# Designing a minibinder for a BrnT family toxin

The target is a BrnT family toxin from the Microgenomates group.

Target sequence: MGLSGKLVWDEWNKKHIKKHQVTVAEVEEVYNSKVITKQSYLGRTIILGRAKNGRLLTIIVSTEKQKQPYTVSARDMSKKERRYYYEQTQTHKTI

Starting binder sequence: NPEDEEDPRAKGDDLIDSFAYLVHRSGGSPRMRRTLAALERLRRERGKIKSAAEYKRLVKRIIDEALQ

The predicted pose of the binder on its target:
Amino acid sequence: MGLSGKLVWDEWNKKHIKKHQVTVAEVEEVYNSKVITKQSYLGRTIILGRAKNGRLLTIIVSTEKQKQPYTVSARDMSKKERRYYYEQTQTHKTI
Amino acid sequence: NPEDEEDPRAKGDDLIDSFAYLVHRSGGSPRMRRTLAALERLRRERGKIKSAAEYKRLVKRIIDEALQ
């Protein structure tokens, strides 16, 4: 079960995800789908999921108490993250 | 698939991004802002660091020291 609430966007995080060639729409697609979540350093939550076009994204959010989740960063999954994601979802790329 | 190459420094970069958000949200103390500038310089030169693990460890150490 993933995070609840609407993602917070501002000019800082929109500019930041552009560096990884990730769009707000792609992040929103992943956030609103079935995702794998992990807790991370500095109280962050890592979200692993698939956009509608199949792109596999890692999304880092801040989930501070009493506040809607803020998108800190978003990027393509690393190889290790993709392996973990496939293992957790029982989804195989090629066998 | 050659296009599945791992970005070995991604985890270290994630730590810098997380710290940058803390600075952004709070306005950051002068120490935090200086620390962020140093981390961004380290990111630009991360290919010179011996390994991805060393890069991540160094980034984490710098952040931990700044937050003490």

All structures and binding effects here are computed rather than measured, and they may be mistaken.

## Contacts at the edges of the site

Problem: Binder Arg25, on helix 1, forms a salt bridge with target Glu64 and lies against the like-charged Lys67. How would you describe the predicted impact of phenylalanine in its place?

Solution: Negative. The mutant has no reliable pose, so its contacts are unknown. Losing the salt bridge probably outweighs any relief from repulsion, and the starting design remains the baseline.

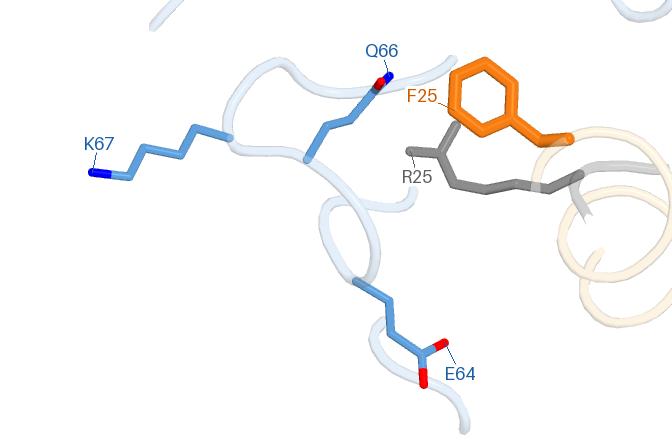
Phenylalanine (orange, new) in place of Arg25 (gray, old), with target Glu64, Gln66 and Lys67 in blue. Here and below, any dashes link polar atoms that lie close in one sampled model; the description keeps to bonds found in a majority of the models.

Problem: Binder Asp4 makes a backbone hydrogen bond to target Arg82, and Ala10 touches Arg75. Is predicted binding preserved with asparagine in place of Asp4 and phenylalanine in place of Ala10?

Solution: Yes, essentially, and the baseline stands. Asn4 makes no lasting contact, while Phe10 still meets Arg75. Small gains and losses may cancel.

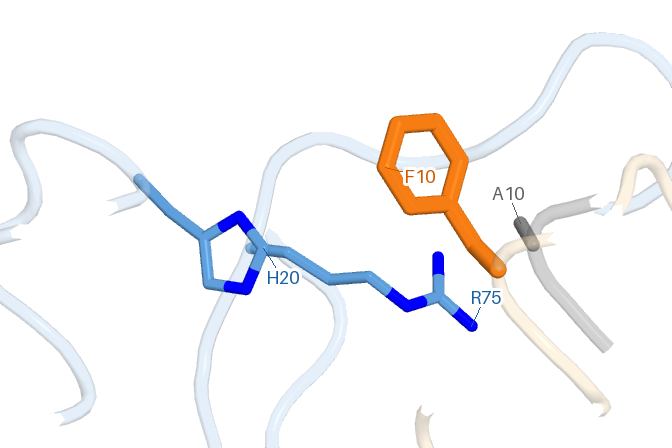
Phenylalanine in place of Ala10, with target His20 and Arg75.

Problem: Binder Ile63, on helix 3, rests against target Tyr41. Does glutamate in its place gain or lose predicted affinity?

Solution: It loses affinity, and the model cannot place the mutant with confidence. A charged carboxylate is probably a poor replacement for hydrocarbon against an aromatic ring.

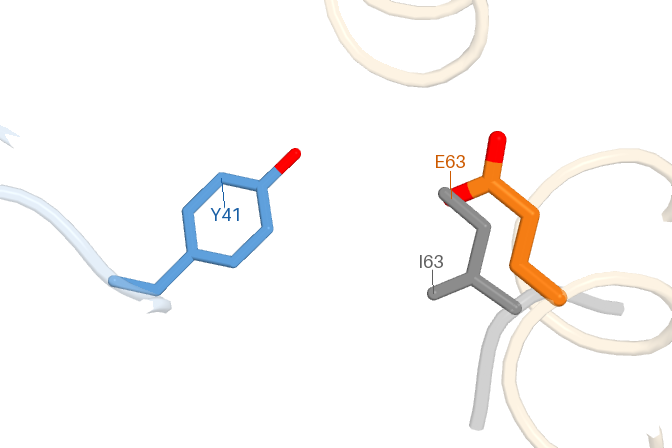
Glutamate in place of Ile63, with target Tyr41.

Problem: Binder Asp64 hydrogen-bonds to the same target tyrosine. Is a mutant with tyrosine in place of Asp64 predicted to bind worse than the baseline?

Solution: Yes, again without a dependable pose. The bulky ring presumably cannot reproduce the short carboxylate's hydrogen bond.

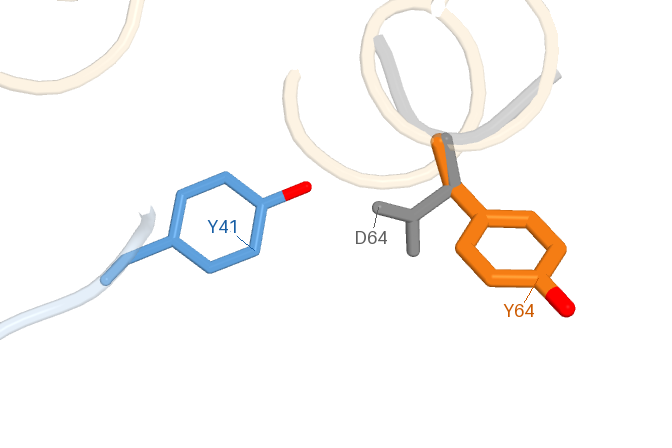
Tyrosine in place of Asp64, overlaid on the earlier design's pose, with target Tyr41.

Problem: Binder Glu6 lies against target Ser78 and Lys79, and Leu15 against Tyr41. What impact would you expect from aspartate in place of Glu6 together with methionine in place of Leu15?

Solution: Strongly positive, by prediction, and this mutant becomes the baseline. Asp6 touches Lys79 and hydrogen-bonds to its backbone, Met15 keeps the Tyr41 contact, and binder Glu5 gains a backbone hydrogen bond to target Arg82. The shorter acid may anchor the helix, or flexible methionine may fit the ring better; their contributions cannot be separated.

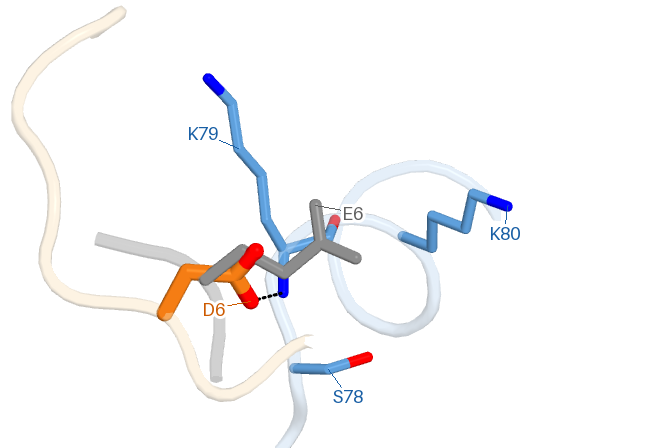
Aspartate in place of Glu6, with target Ser78, Lys79 and Lys80.

Problem: Binder Lys60 leans on target Tyr41, to which Asp64 hydrogen-bonds. Does predicted binding survive leucine in place of Lys60 and serine in place of Asp64?

Solution: No, it is greatly reduced. Neither new residue holds a contact, and binder Ile63 also leaves Tyr41. Binder Asp14 gains a backbone hydrogen bond to that tyrosine, but this apparently cannot make up for helix 3 letting go.

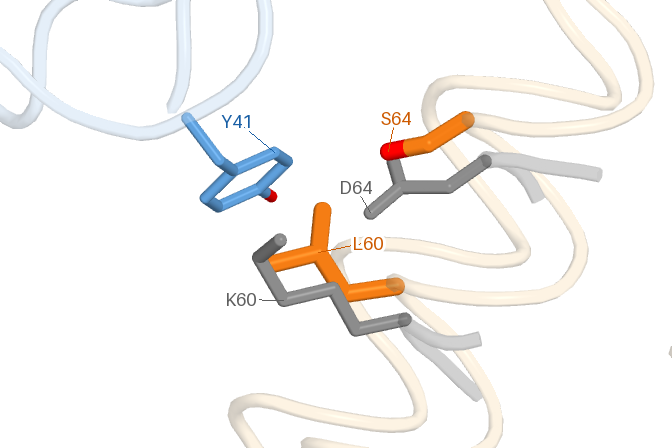
Leucine in place of Lys60 and serine in place of Asp64, with target Tyr41.

Problem: Binder Asp4 now only grazes target Arg82, while Asp17 sits against His16 and hydrogen-bonds to it and to Ser73. Tell me whether tyrosine in place of Asp4 plus phenylalanine in place of Asp17 gains or loses modelled affinity.

Solution: It loses affinity. Tyr4 rests on Arg82 and Phe17 on His16, but both hydrogen bonds from position 17 disappear. That loss is a plausible cause, though Tyr4 may share responsibility.

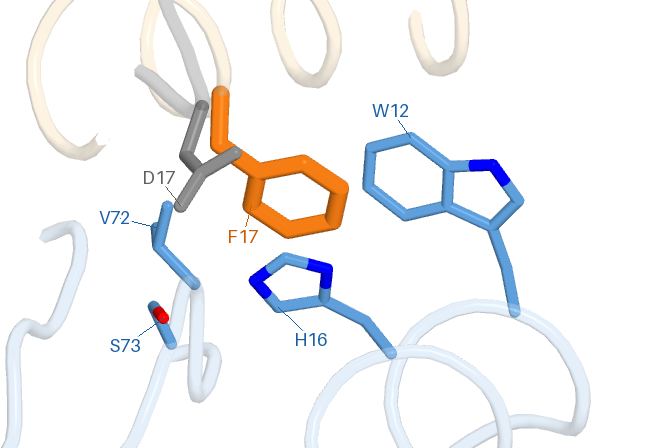
Phenylalanine in place of Asp17, with target Trp12, His16, Val72 and Ser73.

Problem: Binder Glu5 makes a backbone hydrogen bond to target Arg82. Is leucine in its place expected to bind worse than the baseline?

Solution: Yes. Leu5 reaches target Lys38, Glu81 and Tyr84, but the surrounding contacts rearrange: binder Asp6 trades target Lys79 for a backbone hydrogen bond to Lys80, and binder Ala10 leaves target Arg75. The leucine may pull this end of the helix into a less favorable position.

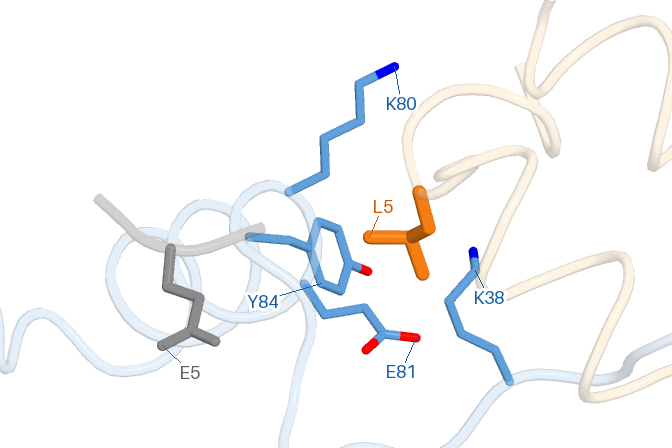
Leucine in place of Glu5, with the old binder overlaid on the new pose and target Lys38, Lys80, Glu81 and Tyr84.

## Beside target Trp12

Problem: Binder His24 lies against target Trp12. How would you describe the predicted impact of alanine in place of His24?

Solution: Strongly negative, with no trustworthy pose. A methyl group probably covers too little of the tryptophan's broad face.

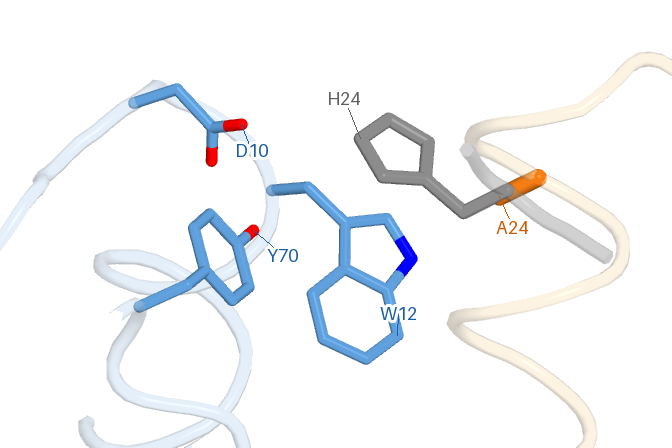
Alanine in place of His24, with target Asp10, Trp12 and Tyr70.

Problem: Is computed binding preserved with leucine in place of His24, the binder's ring beside target Trp12?

Solution: No, it falls sharply, although Leu24 still touches Trp12. Hydrophobic contact alone seems insufficient; a flat ring, a polar group or both may matter.

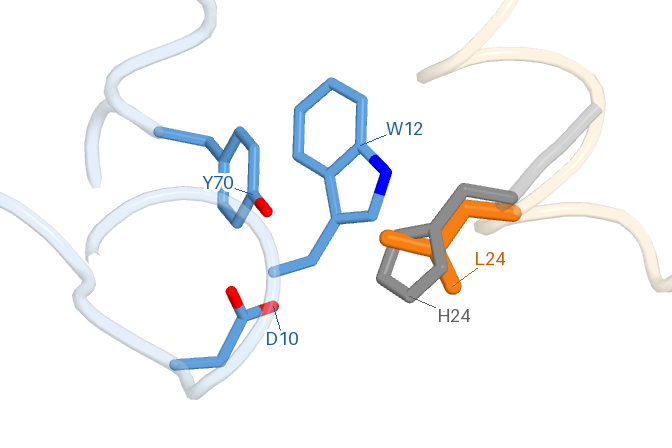
Leucine in place of His24, with target Asp10, Trp12 and Tyr70.

Problem: At the same Trp12 contact, does tyrosine in place of binder His24 gain or lose predicted affinity?

Solution: It gains affinity and becomes the baseline. Tyr24 lies against target Trp12 and Asp10 and hydrogen-bonds to the aspartate. It probably retains the aromatic surface that alanine and leucine lack, while its hydroxyl reaches farther than histidine can.

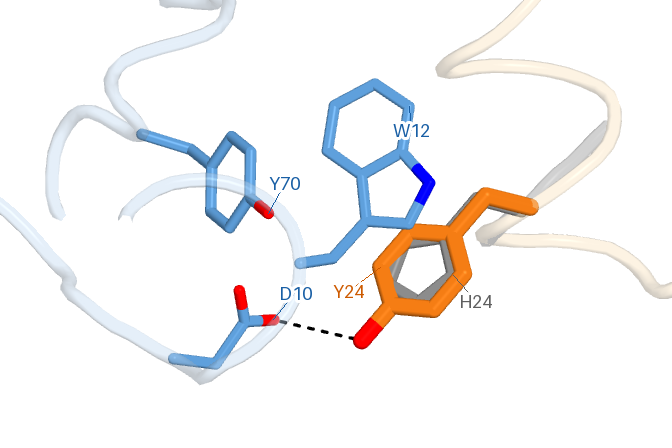
Tyrosine in place of His24, with target Asp10, Trp12 and Tyr70.

## The middle of helix 1

Problem: Binder Lys11 forms a salt bridge with target Glu81, near the like-charged Lys38. Binder Ser18 touches target Arg44 and shares a backbone hydrogen bond with it. Is leucine in place of Lys11 with glycine in place of Ser18 predicted to be worse than the baseline?

Solution: Yes, much worse. Leu11 merely brushes target Ile46, and Gly18 retains only the backbone bond. Binder Glu5 and Asp6 also lose their holds on target Arg82 and Lys79. The missing salt bridge and glycine's tendency to loosen helices could both contribute.

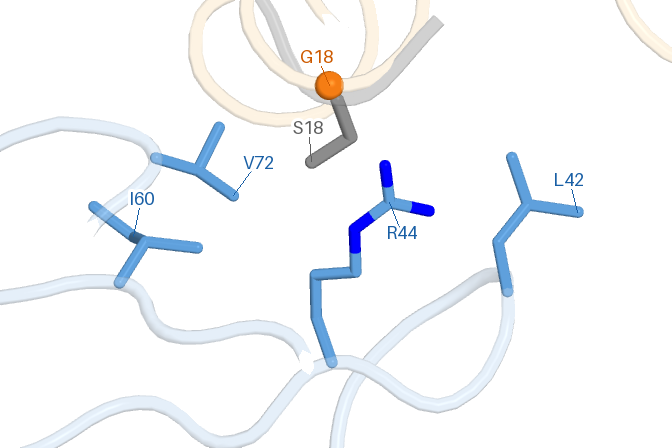
Glycine in place of Ser18, with target Leu42, Arg44, Ile60 and Val72.

Problem: Binder Phe19 makes only glancing contact with target Leu42. What is the expected impact of methionine in its place?

Solution: Negligible, most likely, so phenylalanine stays. Met19 is equally peripheral. Binder Lys11 loses its salt bridge to target Glu81 in this model, which suggests that the pairing is not essential.

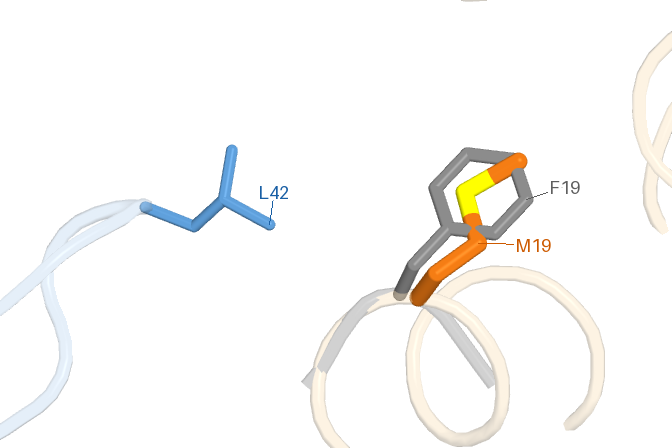
Methionine in place of Phe19, with target Leu42.

Problem: Binder Glu3 meets target Lys93 in a salt bridge, and Ser18 has its side-chain contact and backbone bond with Arg44. Is predicted binding preserved with methionine in place of Glu3 and threonine in place of Ser18?

Solution: No, it is reduced. Met3 finds no stable partner, and Thr18 touches target Leu42 and Arg44 without the backbone bond. Either lost polar interaction could be responsible, and branched threonine also suits helices poorly.

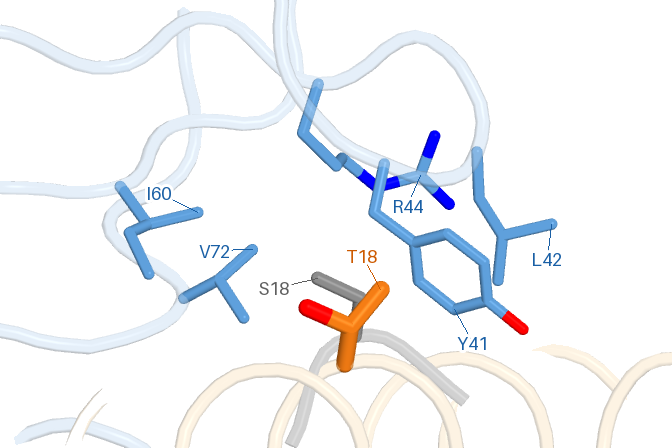
Threonine in place of Ser18, with target Tyr41, Leu42, Arg44, Ile60 and Val72.

Problem: Binder Asp14 rests on target Ile60 and forms a salt bridge with Arg75, close to the like-charged Glu81. Tell me whether glutamate in its place gains or loses computed affinity.

Solution: It loses a great deal. Glu14 keeps the same partners, although binder Ala10 loses touch with target Arg75. The contacts do little to explain so large a drop; perhaps the extra methylene crowds a tight spot.

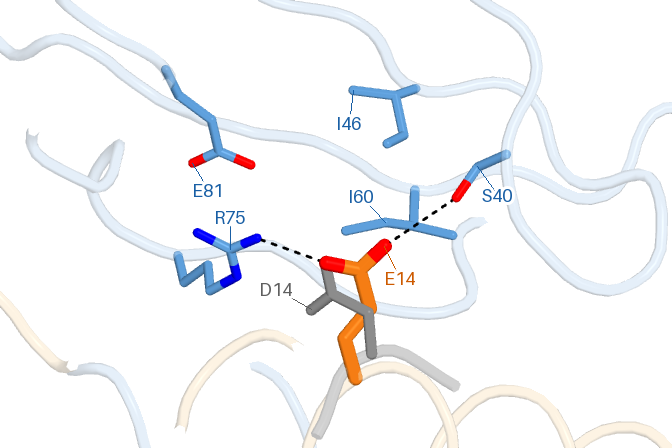
Glutamate in place of Asp14, with target Ser40, Ile46, Ile60, Arg75 and Glu81.

## Around target Ser78, Tyr41 and His16

Problem: Binder Asp7 just brushes target Ser78, as Ala20 does Trp12. Is glutamate in place of Asp7 with histidine in place of Ala20 expected to bind worse than the baseline?

Solution: Yes, far worse. Glu7 lies against Ser78 and Lys80, and His20 against Trp12, but binder Glu5 and Asp6 lose their hydrogen bonds to target Arg82 and Lys79. One or both larger side chains may displace the helix.

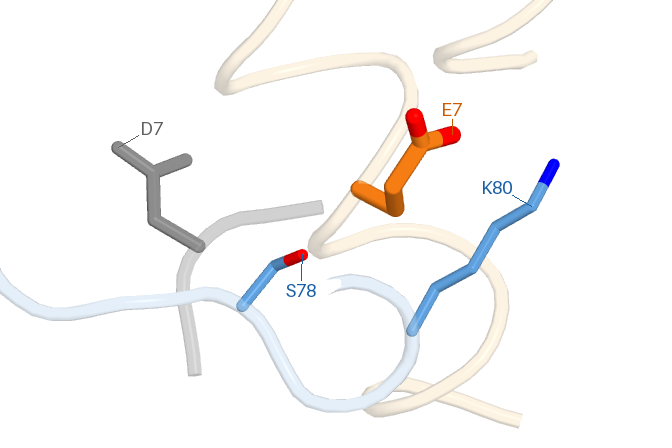
Glutamate in place of Asp7, with the old binder overlaid on the new pose and target Ser78 and Lys80.

Problem: Binder Asp64 still hydrogen-bonds to target Tyr41. How would you describe the predicted impact of glutamate in its place?

Solution: Strongly negative. Glu64 makes no persistent contact, and binder Glu5 loses its bond to target Arg82. Since the charge is unchanged, aspartate's exact reach probably matters, which also fits the tyrosine and serine mutants.

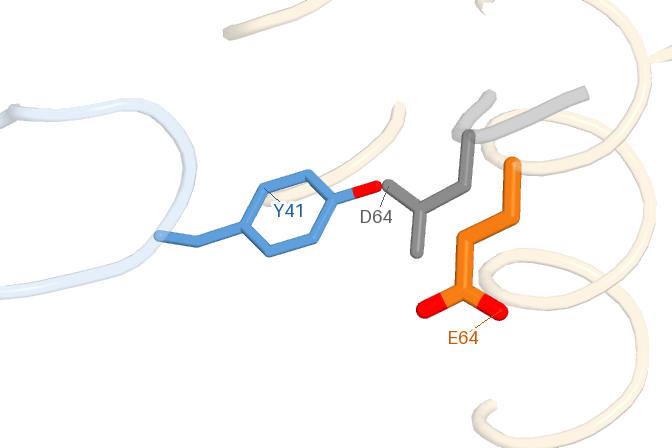
Glutamate in place of Asp64, with target Tyr41.

Problem: Binder Pro8, early in helix 1, has no regular contact with the target. Is modelled binding preserved with alanine in its place?

Solution: Preserved and improved, making this mutant the baseline. Ala8 has no regular contact either, but binder Glu3 and Asp4 gain salt bridges to target Arg83 and Lys80, respectively. Binder Glu5 gives up its bond to target Arg82, and Asp6 its packing against Lys79. Removing proline's rigid ring may let the acidic end settle against these basic residues.

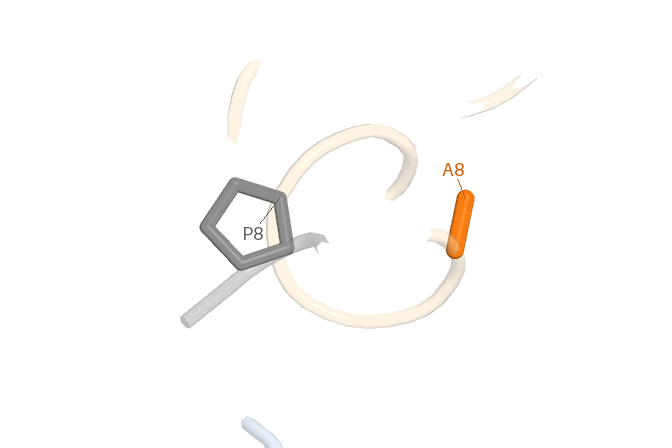
Alanine in place of Pro8, with the old binder overlaid on the new pose and no target residue near enough to draw.

Problem: Binder Asp17 now touches target His16, hydrogen-bonds to Ser73 and forms a salt bridge with Lys19. Does glutamate in its place gain or lose predicted affinity?

Solution: Neither, so aspartate stays. Glu17 hydrogen-bonds to target His16, His20 and Ser73 but gives up the salt bridge, apparently an even exchange.

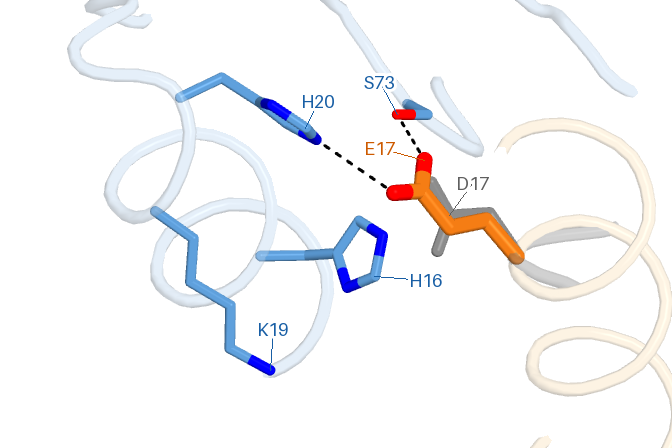
Glutamate in place of Asp17, with target His16, Lys19, His20 and Ser73.

## What the target wants from a binder

The best design has aspartate in place of Glu6, alanine in place of Pro8, methionine in place of Leu15 and tyrosine in place of His24. It is predicted to bind far better than the starting design, with a confidently modelled interface.

Final binder sequence: NPEDEDDARAKGDDMIDSFAYLVYRSGGSPRMRRTLAALERLRRERGKIKSAAEYKRLVKRIIDEALQ

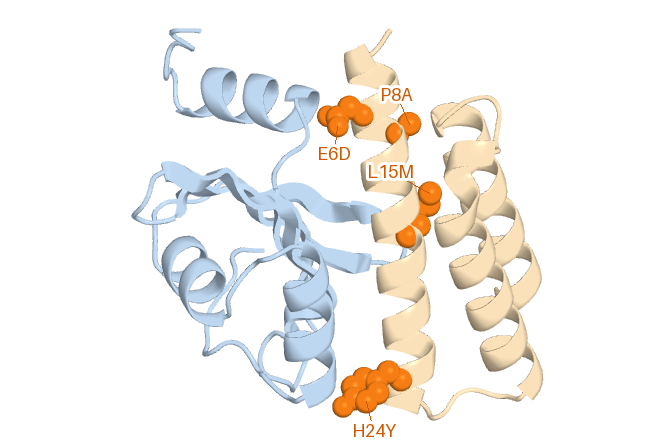
The final complex, with the target pale blue, the binder pale orange and side chains that differ from the start as orange spheres.

The predictions favor aromatic cover for target Trp12. Binder Tyr24 supplies this while hydrogen-bonding to target Asp10. Binder Tyr21, never varied, also touches Trp12, along with Ser62, Tyr70 and Val72. Just beyond, binder position 25 favors arginine, paired with target Glu64, over phenylalanine.

Around target Tyr41, they favor binder Met15, Lys60 and Ile63 for packing and Asp64 for a hydrogen bond, although Met15 and Lys60 were never tested alone.

They also favor acids facing the target's basic residues: binder Glu3, Asp4 and Asp6 toward target Arg83, Lys80 and Lys79, and binder Asp14 toward target Arg75. Alanine at binder position 8 seems to help arrange the first group. Position 17 accepts either acid, whereas positions 14 and 64 call for the shorter aspartate.

On these predictions, avoid lengthening those two aspartates, putting alanine or leucine at binder position 24, placing an acid at 63, or trading polar contacts for hydrophobic bulk near the start of helix 1.